A nanobody at the surface of a SnoaL-like domain

The target was a bacterial SnoaL-like domain-containing protein. Its binding site combined aromatic and aliphatic side chains from several strands with a helical segment, adjoining loops and scattered charged groups.

Target sequence: MSDKNKAILEEANAAIAEGNNEGFLSCCTDDTEWMFVGDKTLKGKEAVRQYMAMTYIEPPKFMVSNLIAEGNFVTALGDITMKDEDGKAAHYSYCDIWRFRDGKIVELRAFVIKT

Starting nanobody: EVQLVESGGGLVQPGGSLRLSCAASGFTIDDDTAIHWVRRAPGKGEELVARIQADKPSTYYADSVKGRFTISADISKNTAYLQMNSLRVEDTAVYYCARFRSGPHPTIGPGGFGHWGQGTLVTVSS

The predicted pose of the binder on its target:
Amino acid sequence: MSDKNKAILEEANAAIAEGNNEGFLSCCTDDTEWMFVGDKTLKGKEAVRQYMAMTYIEPPKFMVSNLIAEGNFVTALGDITMKDEDGKAAHYSYCDIWRFRDGKIVELRAFVIKT
Amino acid sequence: EVQLVESGGGLVQPGGSLRLSCAASGFTIDDDTAIHWVRRAPGKGEELVARIQADKPSTYYADSVKGRFTISADISKNTAYLQMNSLRVEDTAVYYCARFRSGPHPTIGPGGFGHWGQGTLVTVSS
């Protein structure tokens, strides 16, 4: 179960990296939610689709340091450096918690902390 | 201060045309940025309609508008346009001009990415 969910997530994220957002979305339930903790929640697959269309101007890549699976959860840990609004390098640590139901993604909880 | 001001909305019959304008200030539209047209129909969420990166150049269109809508930019006027042809009732929405930057990680949230205009209403009805 947990190893299967890990593989599903890796395949879904590979679709995003190839610019195939619909490939990722096919792995999600219709009521899937993306929760950007401390910001806002995208409710439903369509909201996620539109977020991807707006923000994925170039296909992003998941750069994961650790991937941890237990039960219906898969947790991805990583660090990233990107430019802020002023064009200056900003460092972030992130923890993406993916919840699964019957082999489908039902939820992302994203904790992204500027360090 | 970054500002985006939309204009050109109105009432039009199905099959008609409208041209929306997005006048930008506080940045230049060819300076490593993307200008988006986003619409919000009654009872629906936001839908990306079209995007232009004037400096590349490159454009993107949602499948629902391909062949009917054209996004363009006039750098000398710092203005982006959306030409909407063959309008349908389902194109009825408030249309927003927005400026977005691509994030390098898919789950870094939407805060800080976009500057939005006030919107202009487009109504398509007979």

Residues are numbered sequentially along each chain, not by an antibody scheme. All structures and outcomes came from computation, and none from experiment. Each round applied one or two swaps to the baseline, the best design up to that point, and was judged against it.

Round 1. The swaps S102F and I108L were made together in the nanobody's CDR3. Ser102 had touched target Ile57, while Ile108 had lain against target Met82 and Val112 and hydrogen-bonded through its backbone to target Tyr51. The pair ranked worse and was dropped. The complex could not be modelled reliably, so neither swap could be singled out.

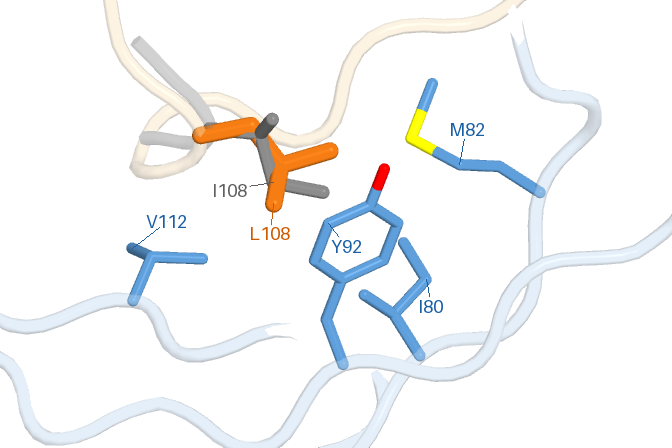
The I108L swap near target Ile80, Met82, Tyr92 and Val112, with the old side chain gray, the new one orange and target residues blue. Throughout, dashed lines are the polar contacts of just the one model drawn; the text counts only contacts that most of the models share.

Round 2. S102N replaced the serine beside target Ile57 with a longer polar residue. The ranking was essentially unchanged, and serine stayed. Asn102 still touched Ile57 and added hydrogen bonds to target Glu58, but binder Thr107 lost its bond to target Asp96, among other losses. The changes may have cancelled.

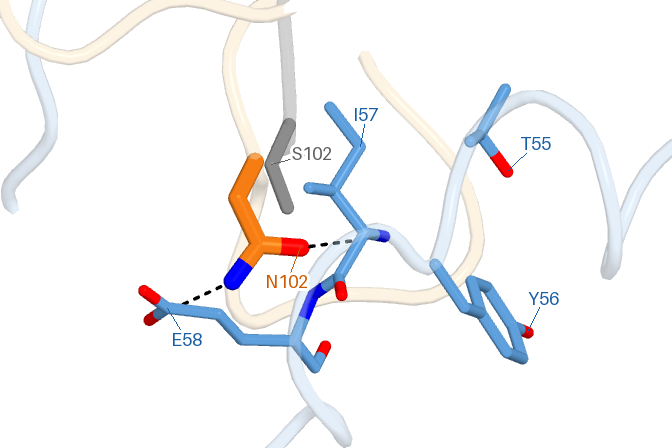
S102N beside target Thr55, Tyr56, Ile57 and Glu58.

Round 3. In CDR2, R51L exchanged an arginine that had hydrogen-bonded to the backbone of target Ala53 and rested against target Ile57. The swap was predicted to impair binding and was not kept. No dependable placement of the nanobody emerged, leaving the cause unexplained.

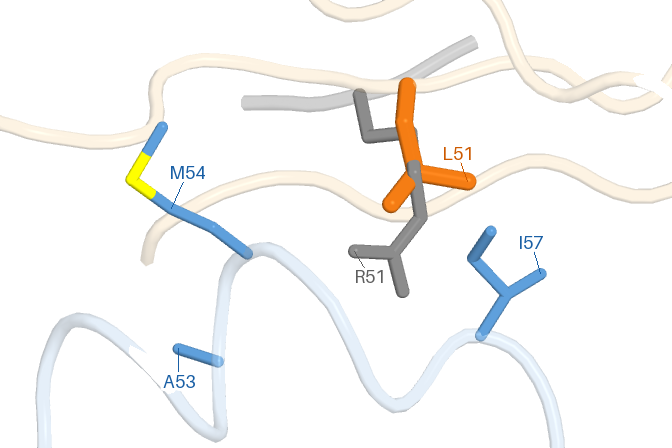
R51L with target Ala53, Met54 and Ile57.

Round 4. G109P altered a CDR3 glycine that had only grazed target Phe36, Asp39 and Tyr51. The modelled interface improved greatly, and this design became the baseline. Pro109 settled against target Phe36, Asp39 and Val112. Elsewhere, binder Phe100 reached target Thr55, binder Ser102 bonded to the backbone of target Glu58, and binder Pro106 met target Ile16. The ring probably filled space that glycine had left empty, and may also have stiffened the loop in a suitable shape.

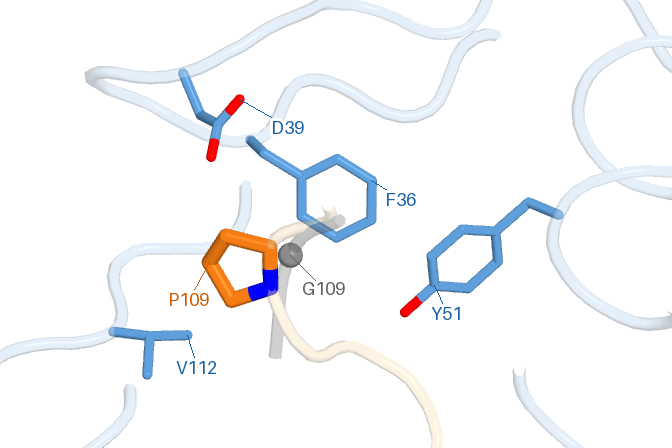
G109P among target Phe36, Asp39, Tyr51 and Val112.

Round 5. R101Y and G103N came together in CDR3. Arg101 had held its positive charge near that of target Lys83, and Gly103 had brushed target Pro60. The result was a predicted gain, and both swaps were carried forward. Tyr101 lay against target Lys83 and Gly87, while Asn103 hydrogen-bonded to target Tyr51 and Thr55. Binder His105 also gained a bond to target Asp96. Relief of charge repulsion and the new polar contacts could each have helped, but their shares could not be separated.

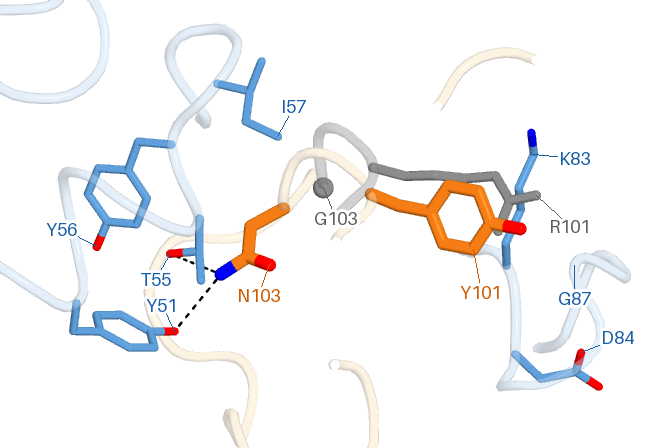
R101Y and G103N with target Tyr51, Thr55, Lys83 and Gly87.

Round 6. I108L was tried alone, changing the branching of a side chain that touched target Met82 while its backbone bonded to target Tyr51. The design ranked worse, so isoleucine remained. Leu108 preserved both interactions and also reached target Ile80, so the contacts did not explain the loss. Possibly the beta-branched isoleucine supported the loop's shape better.

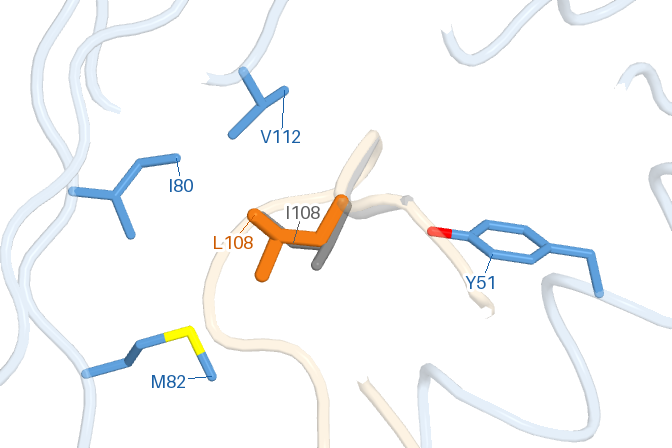
I108L next to target Tyr51, Ile80, Met82 and Val112.

Round 7. P109S put a small hydroxyl side chain where proline had met target Phe36, Asp39 and Val112. A large predicted loss followed, and proline was retained. Ser109 touched Phe36 and hydrogen-bonded to Asp39 but no longer reached Val112, and binder residues 102, 103 and 105 each lost a hydrogen bond. New polar contacts apparently could not replace the ring's nonpolar surface and backbone restraint.

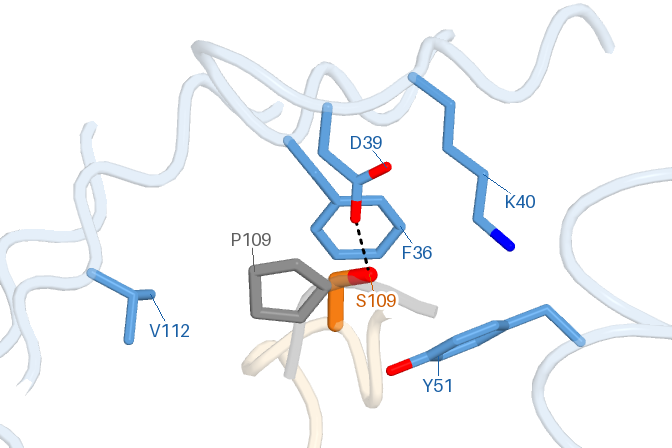
P109S facing target Phe36, Asp39 and Val112.

Round 8. P110T changed the next proline, which had sat against target Phe36, Lys40 and Tyr51. The modelled interface deteriorated, and the swap was discarded. Thr110 made no consistent contact with the target, suggesting that the ring had held this part of the loop against the aromatic side chains.

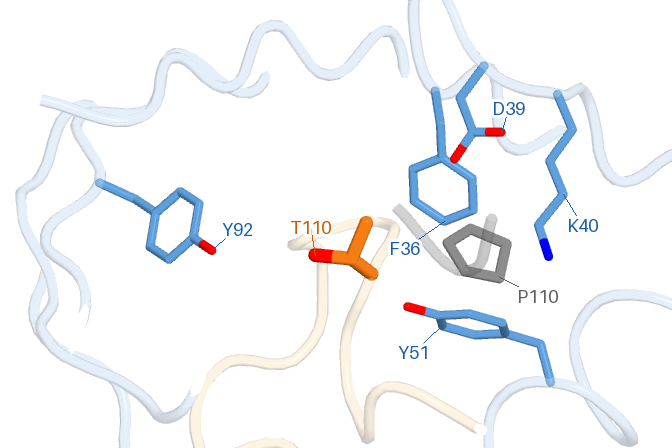
P110T near target Phe36, Lys40 and Tyr51.

Round 9. P106A shortened a residue surrounded by target Ile16, Tyr56, Pro60, Lys61 and Phe62, with backbone hydrogen bonds to target Tyr51 and Tyr56. This was predicted to diminish binding, and the baseline stood. Ala106 kept most of these neighbours but lost Lys61 and the bond to Tyr51. A methyl group probably filled this largely hydrophobic recess less completely.

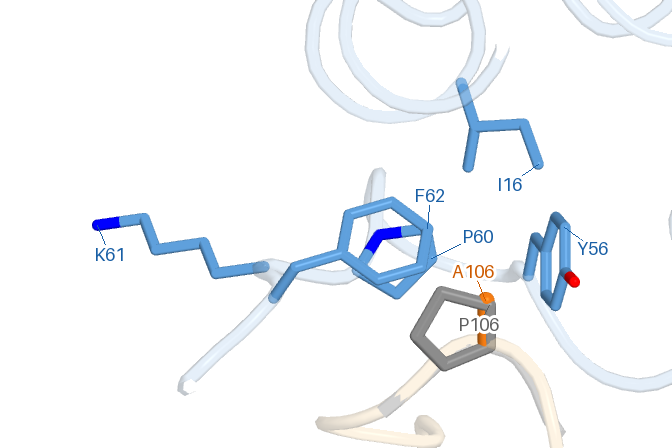
P106A among target Ile16, Tyr56, Pro60, Lys61 and Phe62.

Round 10. P110A placed alanine where proline had touched target Phe36, Lys40 and Tyr51. The variant ranked worse and was set aside. Like threonine, alanine found no lasting contact. Since a polar and a nonpolar replacement both fell short, the missing ring was the likelier cause.

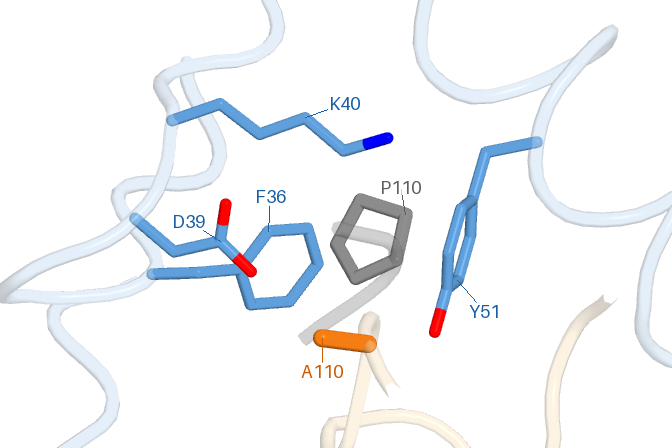
P110A with target Phe36, Asp39, Lys40 and Tyr51.

Round 11. R51Y substituted a phenol for the binder arginine that bonded to the backbone of target Ala53 and touched target Ile57. Predicted binding stayed about level, and arginine was kept. The tyrosine held the Ile57 contact without the hydrogen bond. New CDR3 contacts with target Ile80 and Tyr94 may have offset this loss and others around Ile57.

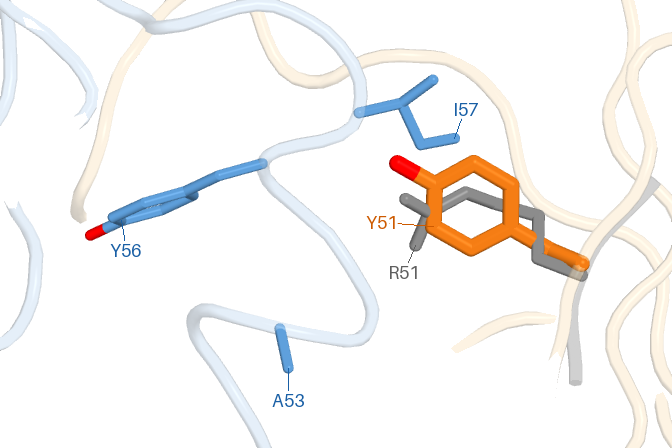
R51Y beside target Ala53, Tyr56 and Ile57.

Round 12. A34L in CDR1 was combined with P106S. Ala34 had touched target Ile57, and Pro106 had occupied the recess lined by target Ile16, Tyr56, Pro60 and Phe62. The modelled interface deteriorated sharply, and neither swap survived. Leu34 still met Ile57, whereas Ser106 merely skimmed Tyr56 and Pro60. The vacated recess was a plausible cause, although the bulkier leucine could have contributed.

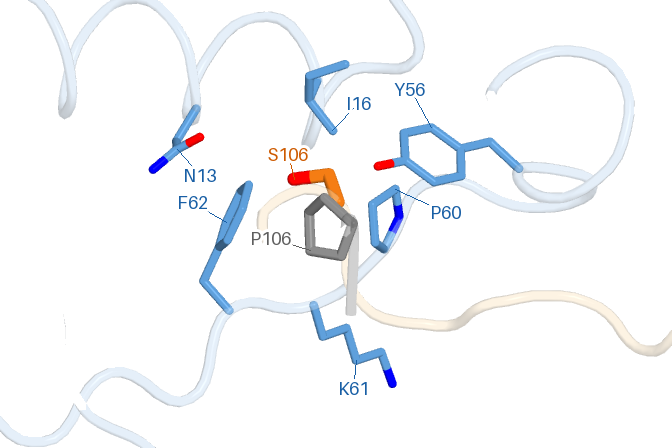
P106S with target Ile16, Tyr56, Pro60 and Phe62.

Round 13. G112H added a side chain to a CDR3 residue whose backbone had hydrogen-bonded to target Asp39. The swap was predicted to boost binding and joined the baseline. In place of that bond, His112 contacted target Met82, Asp84 and Tyr92 and bonded to the backbone of target Lys83. An imidazole, offering both a flat face and polar nitrogens, probably suited this mixed patch.

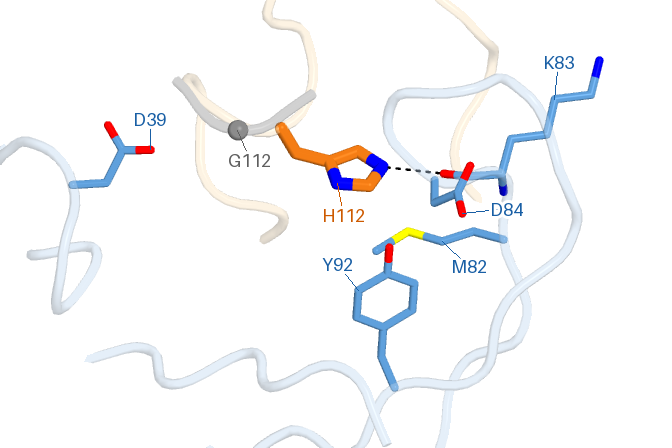
G112H near target Asp39, Met82, Lys83, Asp84 and Tyr92.

Round 14. P104W introduced an indole where a CDR3 proline had rested on target Ile80 and Met82. The outcome was a predicted loss, so proline stayed. Trp104 touched target Lys61, Met63 and Ile80 and formed a backbone hydrogen bond with Lys61. However, both it and binder His112 lost target Met82, and binder Ser102 and His105 lost their bonds to target Glu58 and Asp96. The large ring may have displaced its neighbours.

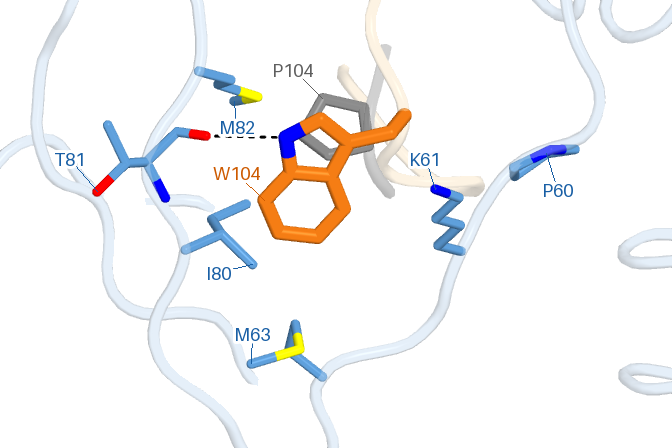
P104W among target Lys61, Met63, Ile80 and Met82.

Round 15. R51F put a phenyl ring in place of the arginine that engaged the target's Ala53 backbone and Ile57. It ranked worse and was rejected. Phe51 kept only the Ile57 contact, and binder Glu47 and Thr107 lost packing against target Gln50 and Asp96. Tyrosine had been tolerated and leucine had not, so a polar tip may matter here, although the baselines differed.

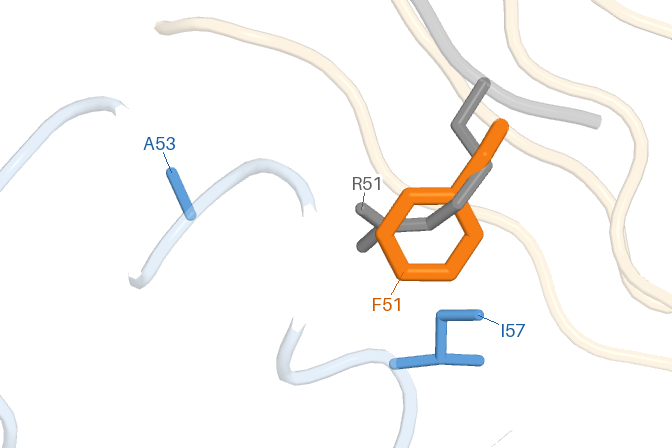
R51F next to target Ala53 and Ile57.

The best design was that of round 13, carrying R101Y, G103N, G109P and G112H. It ranked far better than the starting nanobody, and its interface was predicted with confidence.

Final nanobody: EVQLVESGGGLVQPGGSLRLSCAASGFTIDDDTAIHWVRRAPGKGEELVARIQADKPSTYYADSVKGRFTISADISKNTAYLQMNSLRVEDTAVYYCARFYSNPHPTIPPGHFGHWGQGTLVTVSS

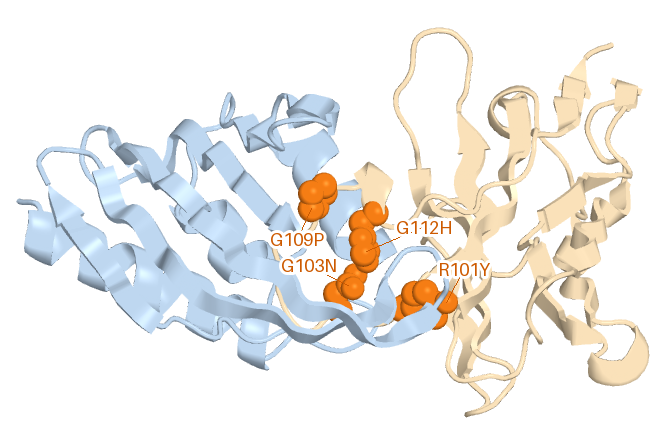
The whole final complex, with the target pale blue, the binder pale orange and side chains that differ from the start as orange spheres.

The predictions favored an interface carried mainly by a proline-rich CDR3, with binder His36, Val38 and Leu48 covering target Met54. Proline was preferred at binder position 104 against target Ile80 and Met82, at 106 in the recess by target Tyr56 and Phe62, and at 109 and 110 over target Phe36. Isoleucine was favored at 108 and histidine at 112, as were Tyr101 and Asn103 taken as a pair. Binder position 51 accepted arginine or tyrosine, both long and polar at the tip. The models argued against small or polar replacements for the prolines at 106, 109 and 110, tryptophan at 104, leucine at 108 and purely nonpolar side chains at 51. Extra contacts at a swapped residue brought no predicted benefit when several established ones nearby were lost.